The target was a DUF2007 domain-containing protein from Schleiferiaceae. The binding site spanned a helix, the neighbouring strand and a loop near the N-terminus, and the binder was a nanobody (VHH).

Target sequence: MEVKDIENQWIHLASVGSHSEALVICSKLESAGIKTYIKDQHVSTLLGPGVSGFNIDIYVMLQDYEKALDIYYDEVR

Starting nanobody: EVQLVESGGGLVQAGESLRLSCAASGSISHINIMGWYRQPPGKQREGVAAINRFDNAVYAESVKGRFAISKANAKNTVYLQMNSLRPEDTAVYYCKVNINLDAYWGQGTQVTVSS

Backbone model:
């Protein structure tokens, strides 16, 4: 059974500079019942070794986006 | 009091294009997500595309590569460019705008694609 609705598709929530920042945000989202997905962007070739931590992208499902955005802004403000 | 004004629907031949517009007006503070949904004849309403305030978009698999969502933030307006239209795209298309945690829906615009 294919997922039939855009509501279950991943949409970009935020980009953060470190894996530990991403884990804190995702832990807070998960505790609120929001599934998360982290994508580590490998841009180190163009920017040098160890730069991949600047492009850690956090995704949530579209159905959770508004709630996730509110939680995200509370965390990073 | 948020008002949504949809336009751009109509009758077209398969393979042609249409562009839908939805302008939001009224007491609007922030729009975090805007989207298009459709209800085909005799079927449940289904999501077509959505775009967040940072221009990240998602699409239903059935429309990927044919439809493009975009927006004009200064006008609180969302667009749906529909290319390579098929009879299966026939539906009433609704815009949805989320302002904070509240969702607002347009009245719908009919799109009919004949073969």
């Amino acid at each position: 059974m294919e997922v039939k609705d855009i509501e279950n598709q991943w949409i970009h929530l935020a980009s953060v500079g470190s894996h530990s920042e991403a884990l804190v945000i995702c832990s807070k989202l998960e505790s609120a019942g929001i599934k998360t997905y982290i994508k580590d962007q490998h841009v180190s070739t163009l920017l040098g070794p160890g730069v991949s931590g600047f492009n850690i992208d956090i995704y949530v499902m579209l159905q959770d986006y508004e709630k996730a955005l509110d939680i995200y802004y509370d965390e990073v403000r | 009091e948020v008002q949504l004004v949809e336009s751009g629907g109509g009758l077209v031949q398969a393979g042609e294009s249409l562009r839908l517009s939805c302008a939001a007006s009224g007491s609007i503070s922030h729009i975090n997500i805007m989207g298009w949904y459709r209800q085909p004849p005799g079927k449940q309403r289904e999501g077509v595309a959505a775009i967040n305030r940072f221009d990240n978009a998602v699409y239903a698999e059935s429309v990927k590569g044919r439809f493009a969502i975009s927006k004009a933030n200064a006008k609180n307006t969302v667009y749906l460019q529909m290319n390579s239209l098929r009879p299966e795209d026939t539906a009433v298309y609704y815009c949805k705008v989320n302002i904070n945690l509240d969702a607002y829906w347009g009245q719908g615009t009919q799109v009919t694609v004949s073969s």

Residues are numbered sequentially along each chain, not by an antibody convention. At the start, the nanobody's CDR1 and CDR3 loops met target helix residues L62, Y65, E66 and L69. CDR2 reached from this helix to target Q9, I11 and H12, and framework residue Y37 met target I6 and E7.

All structures and effects described here were computed predictions, not measurements. Each round made one or two replacements in the running best and was compared with it, and only improvements were carried forward.

## Round 1: N56G/K96R

Binder N56 in CDR2 packed against and hydrogen-bonded to target H12, while K96 in CDR3 only grazed target E7. With both replaced, predicted binding was about unchanged. G56 lightly touched target I11, and R96 remained marginal. The N56 side chain therefore seemed dispensable, although the two replacements could have offset each other.

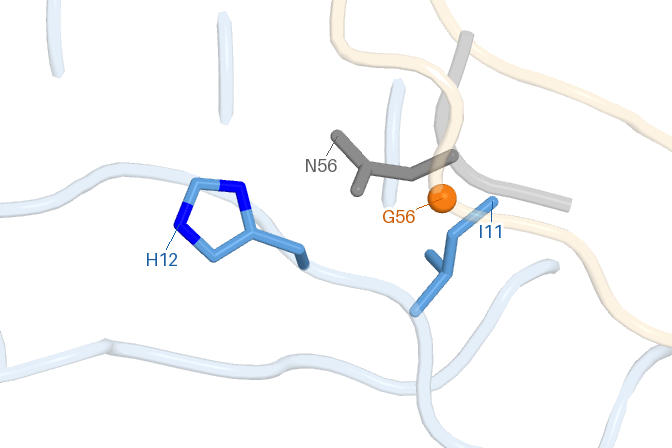
N56G beside target I11 and H12, with the old side chain in gray, the new residue in orange and the target residues in blue. Here and below, any dashes link polar atoms that lie close in one sampled model; some don't hold up in repeat predictions, and the text doesn't count them.

## Round 2: N56Q

This replacement lengthened the binder amide that contacted target H12 by one methylene. It was predicted to be harmless. Q56 kept both the hydrogen bond and the packing, suggesting that the extra reach was accommodated but added nothing.

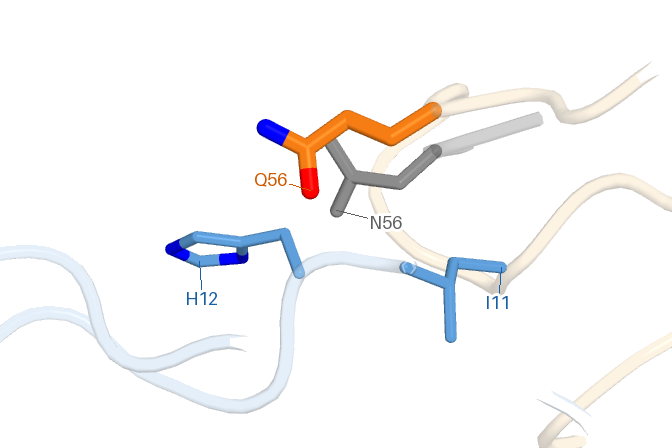
N56Q with target I11 and H12.

## Round 3: F54Y

Binder F54 in CDR2, which brushed target Y65 and Y73, gained a hydroxyl group. By the model, the variant was about as likely to bind as the running best. Y54 made only glancing contacts with target H12, L13 and Y73, so neither ring appeared to contribute much.

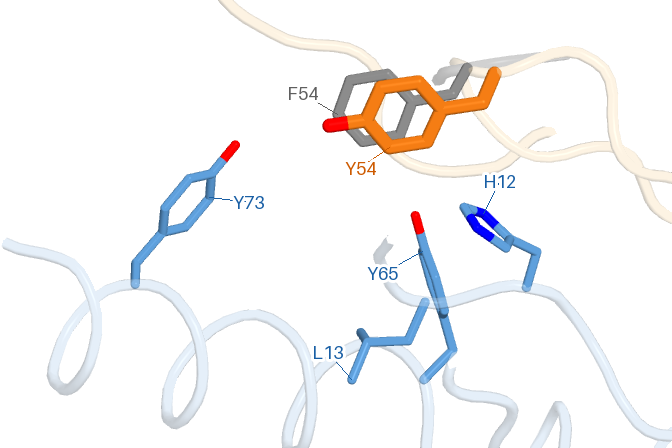
F54Y among target H12, L13, Y65 and Y73.

## Round 4: I33F

Binder I33 in CDR1 rested against L62 and Y65 on the target helix. Replacing it with phenylalanine reduced predicted binding. The variant could not be placed reliably on the target, leaving its contacts unknown. A rigid ring may have been too bulky for a hydrophobic patch that accepted an aliphatic side chain.

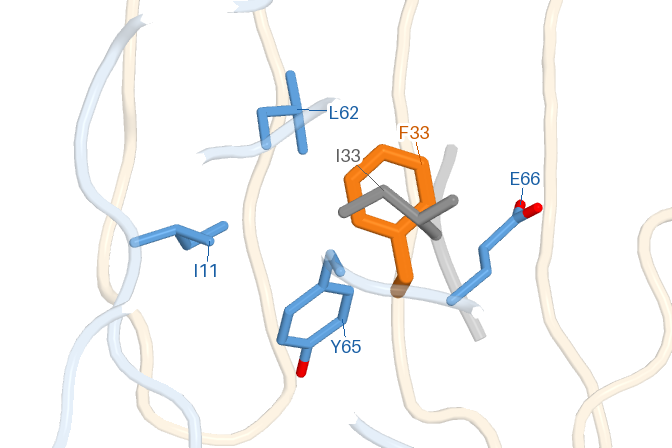
I33F with target I11, L62, Y65 and E66.

## Round 5: I33L/F54L

Leucine replaced both binder I33, which lay on target L62 and Y65, and F54, which skimmed target Y65 and Y73. The pair was predicted to be helpful and became the running best.

L33 kept the helix contacts, and L54 packed against target H12. Binder N56 gained packing with target I11 and a hydrogen bond to the H12 backbone, while binder N98 gained a hydrogen bond to target E66. The leucines may have let CDR2 settle closer to the strand, but their separate contributions were not resolved.

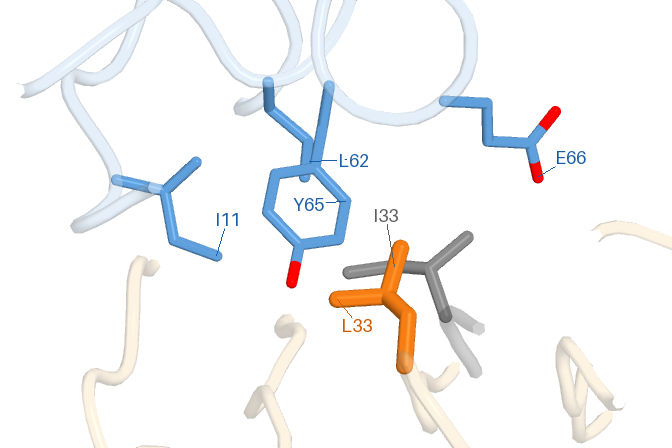
I33L with target I11, L62, Y65 and E66.

## Round 6: N52F/V58S

In CDR2, N52 contacted target I11 and Y65 and hydrogen-bonded to the H12 backbone, while V58 lay against target I6, Q9 and I11. The double replacement was far less likely to bind, by the model, and no dependable complex emerged. A phenylalanine side chain cannot form that hydrogen bond, and serine offers little nonpolar surface, so either change could have undermined the contact with the strand.

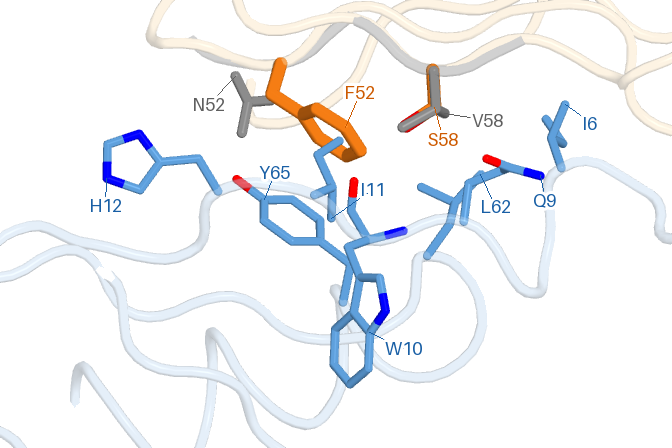
N52F/V58S laid onto the earlier design's pose, with target I6, Q9, I11, H12 and Y65 among the residues drawn.

## Round 7: L101G

Binder L101 in CDR3 leaned on target L69 and D70. Removing its side chain improved predicted binding, and L101G was carried forward. G101 hardly touched target E66, but binder N32 gained packing and a hydrogen bond with that glutamate. Less bulk or greater backbone freedom may have helped the neighbouring loops fit the helix.

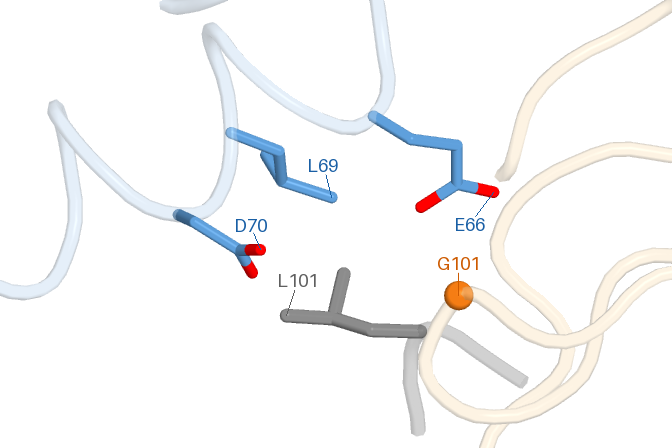
L101G near target E66, L69 and D70.

## Round 8: R53W

Tryptophan replaced binder R53, a CDR2 residue hydrogen-bonded to target Y73. The change was predicted to be harmful. W53 found no consistent partner, binder N32 lost its contacts with target E66, and binder Y37 no longer packed against target I6. The rigid indole probably could not reproduce the flexible, polar reach of arginine.

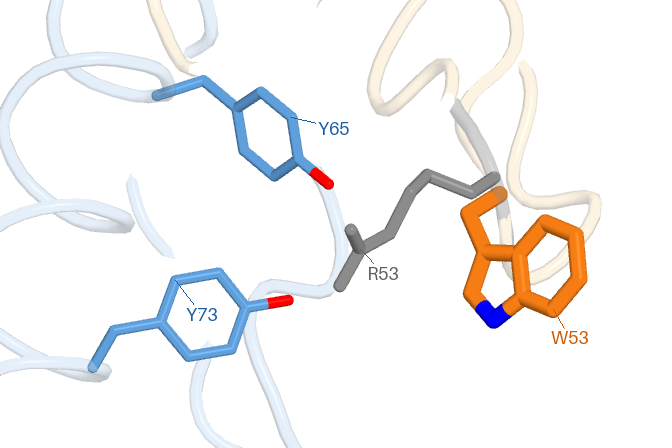
R53W with target Y65 and Y73.

## Round 9: A50Y

The methyl group of binder A50 in CDR2 sat against target L62. With tyrosine there, the nanobody was less likely to bind, by the model. Y50 reached both target I6 and L62, while binder Y37 lost its packing with I6. The ring may have crowded a space that alanine already filled adequately.

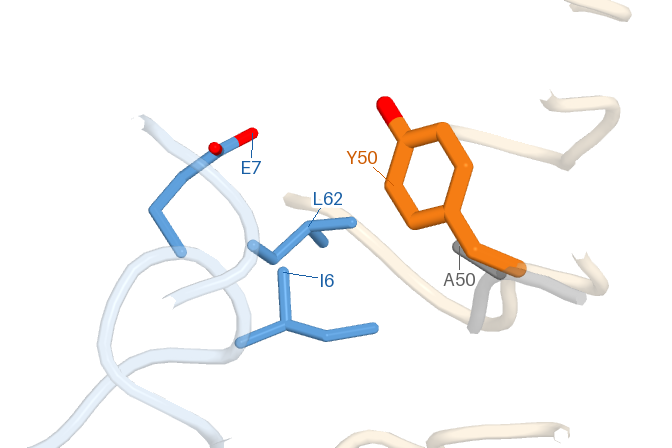
A50Y beside target I6, E7 and L62.

## Round 10: G101I

Binder G101, in only faint contact with target E66, was replaced with isoleucine. Predicted binding was reduced. I101 merely grazed target E66 and D70, while binder N32 lost its E66 contacts and binder Y37 its packing with target I6. Together with round 7, this suggested that a bulky aliphatic residue here disturbed the fit elsewhere.

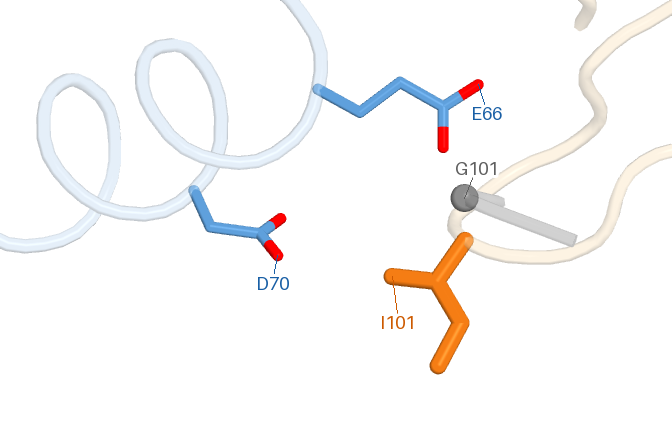
G101I near target E66 and D70.

## Round 11: N32Y

Binder N32 in CDR1 hydrogen-bonded to target E66 and packed against E66 and L69. Tyrosine in its place was predicted to be harmless. Y32 lay against target L69 and Y73, and binder R53 gained packing with L69 and hydrogen bonds to target Y65 and the L13 backbone. Binder Y37 lost its packing with target I6, and binder N98 its hydrogen bond to E66, so gains and losses plausibly cancelled.

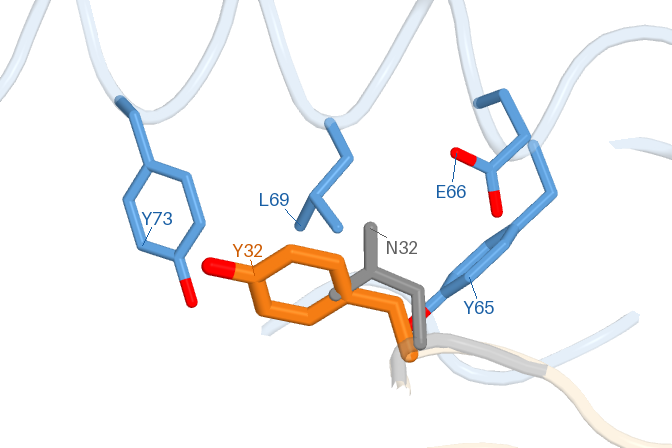
N32Y among target Y65, E66, L69 and Y73.

## Round 12: R53Y/V58S

Binder R53 was hydrogen-bonded to target Y73, and binder V58 rested on target Q9 and I11. Replacing both sharply reduced predicted binding, and the nanobody's placement became uncertain. V58S had also been part of the large decline in round 6, which pointed toward lost valine packing. However, it was never tested alone, and an aromatic residue at position 53 had already been unfavorable.

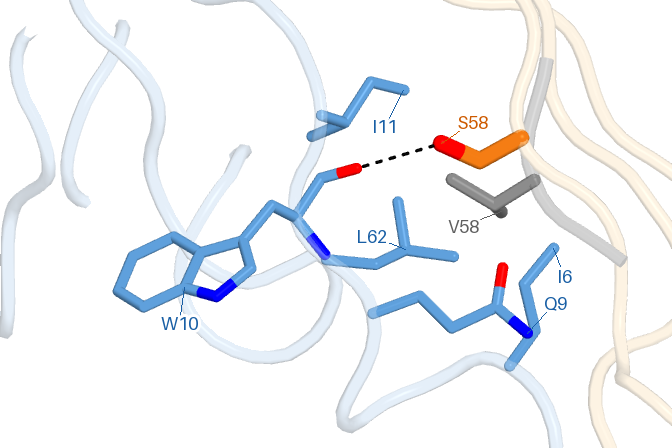
V58S with target I6, Q9, W10, I11 and L62.

## Round 13: N56S

In the running best, N56 packed against target I11 and H12 and hydrogen-bonded to the H12 backbone. Serine made the design more likely to bind, by the model, and was retained. S56 kept both H12 interactions, and binder framework residue K64 gained a hydrogen bond to target Q9. A compact polar residue may have suited the strand edge, although the local contacts did not clearly explain the gain.

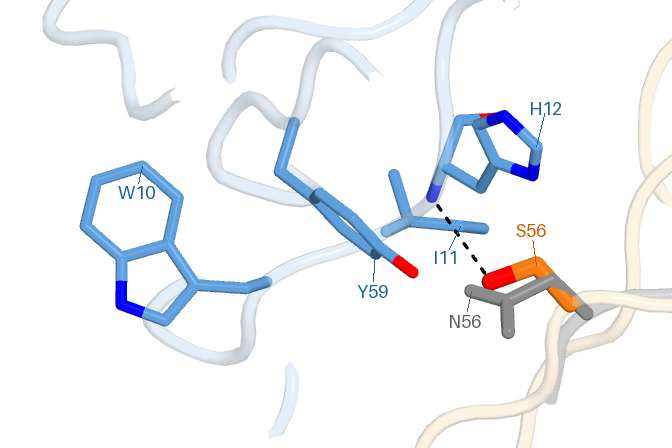
N56S with target residues including W10, I11 and H12.

## Round 14: L33F/S56E

Phenylalanine replaced binder L33, which contacted target L62 and Y65, and glutamate replaced binder S56, which engaged target H12. The combination was predicted to be very harmful and gave no reliable binding geometry. Crowding at position 33 would fit round 4, but the longer, charged residue at 56 may also have contributed.

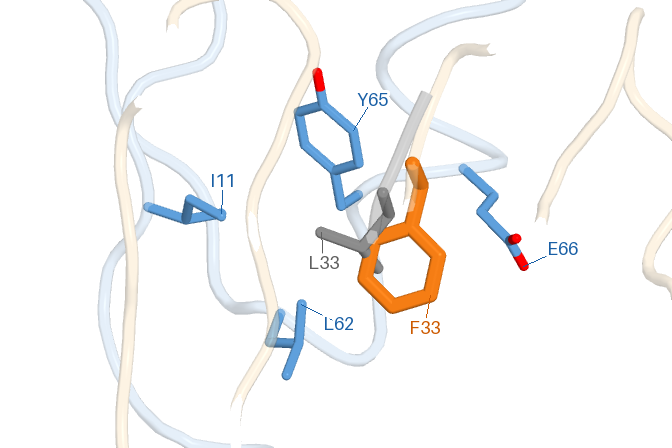
L33F with target I11, L62, Y65 and E66.

## Round 15: S56D

Binder S56, which packed against target H12 and bonded to its backbone, became aspartate. Predicted binding was essentially unchanged, so serine stayed. D56 kept those interactions and added packing with target I11, while binder N52 lost a hydrogen bond to target Y65. A negative charge thus appeared tolerable here, at least on a short side chain.

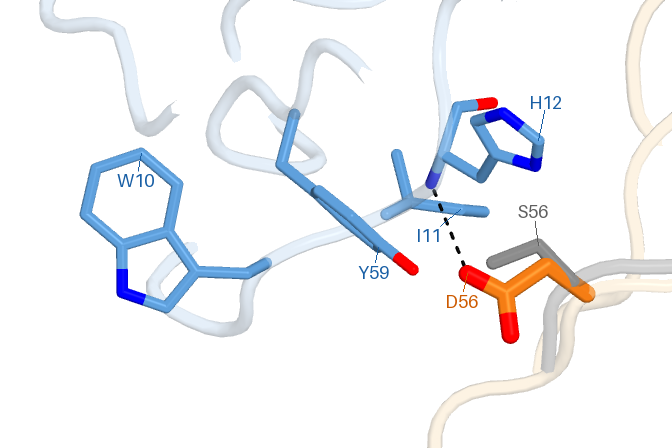
S56D with target residues including W10, I11 and H12.

## Round 16: N32S/N98S

Serine replaced binder N32, by then packed only against target L69, and binder N98, which packed against and hydrogen-bonded to target E66. The pair was predicted to be harmless. Both serines hydrogen-bonded to E66, though binder K64 lost its bond to target Q9. Hydroxyl groups could apparently stand in for amides as donors to the carboxylate.

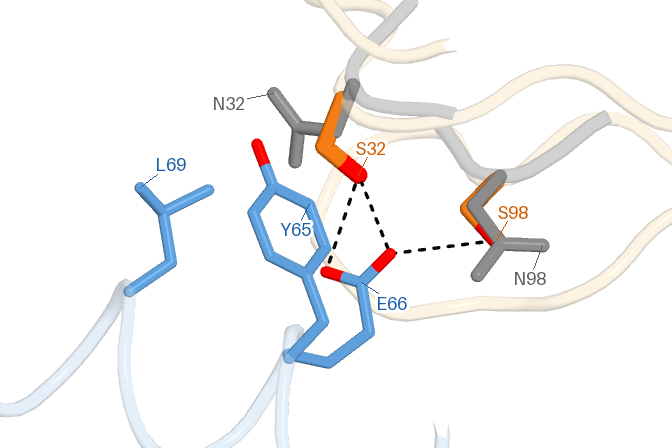
N32S/N98S near target Y65, E66 and L69.

## Round 17: L33T/N52V

Binder L33 lay on target L62 and Y65. Binder N52 packed against target I11 and Y65 and hydrogen-bonded to Y65 and the H12 backbone. Replacing both left the design less likely to bind, by the model.

T33 only skimmed the helix, and V52 kept the packing without either hydrogen bond. Binder K64 and N98 also lost their hydrogen bonds to the target. New contacts from binder S56 to target I11 and from the binder Y59 backbone to target Q9 apparently did not compensate. Either replacement could have been responsible.

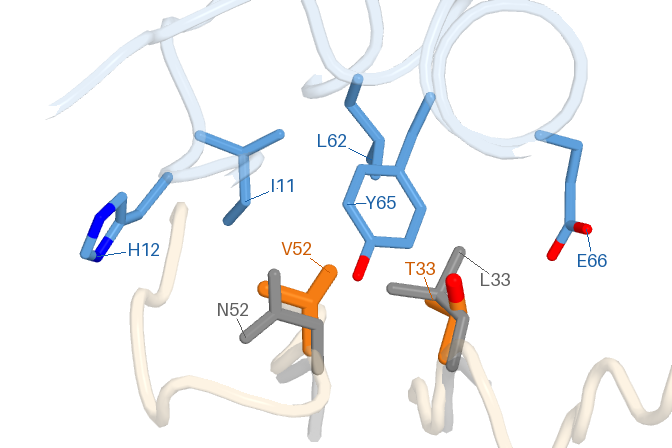
L33T/N52V with target I11, H12, L62, Y65 and E66.

## Round 18: N32L/A50W

Binder N32 contacted target L69, and binder A50 contacted target L62. With leucine and tryptophan in their places, predicted binding was greatly reduced. Yet L32 packed against target E66 and L69, W50 packed against target I6 and L62, and binder R53 gained a hydrogen bond to the target L13 backbone. These contacts did not explain the decline. Excess bulk at position 50 would fit round 9, but an effect of N32L could not be excluded.

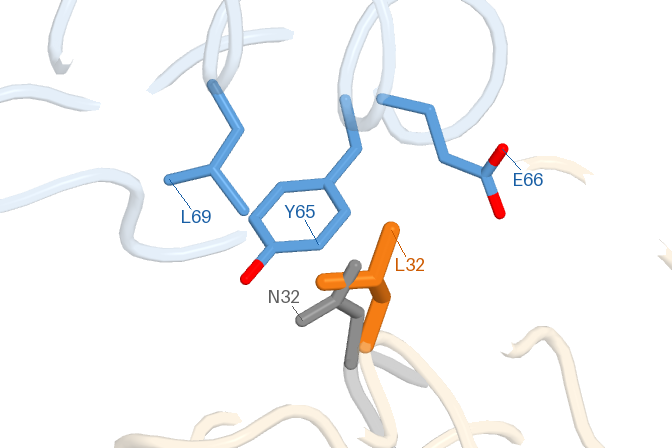
N32L beside target Y65, E66 and L69.

## Final design and preferences of the site

The best design overall came from round 13 and carried I33L/F54L/N56S/L101G. By the model, it was far more likely to bind than the starting nanobody, and its interface was predicted with moderate confidence.

Final nanobody: EVQLVESGGGLVQAGESLRLSCAASGSISHINLMGWYRQPPGKQREGVAAINRLDSAVYAESVKGRFAISKANAKNTVYLQMNSLRPEDTAVYYCKVNINGDAYWGQGTQVTVSS

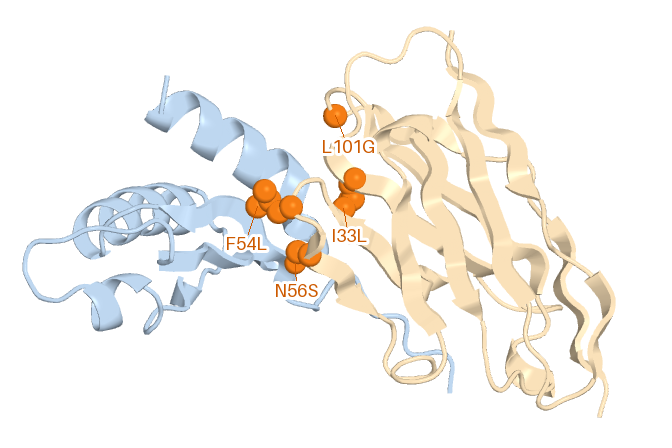
The whole final complex, with the target in pale blue, the binder in pale orange and the side chains that differ from the start as orange spheres.

The predictions favored small to medium aliphatic side chains over the target's hydrophobic patch: binder L33 on target L62 and Y65, binder A50 on L62, and binder V58 on target Q9 and I11. Along the strand, they favored short polar residues, binder N52 and S56, that could hydrogen-bond to the target H12 backbone, with binder L54 resting against the same histidine. Support for the choices at 52, 54 and 58 came largely from paired replacements and was less direct.

Near target E66, the predictions accepted asparagine or serine as a donor at binder position 98, tolerated several residues at 32, and preferred glycine at 101. Arginine was preferred at 53, although it had no firm contact in the final complex. The framework completed the interface, with Y37 on target I6 and E7, K43 in a salt bridge with target E2, and K64 bonded to target Q9.

The predictions argued against phenylalanine at binder position 33, large aromatic rings at 50 and 53, bulky aliphatic residues at 101, and combinations that removed the hydrogen bonds of N52 or the nonpolar surface of V58.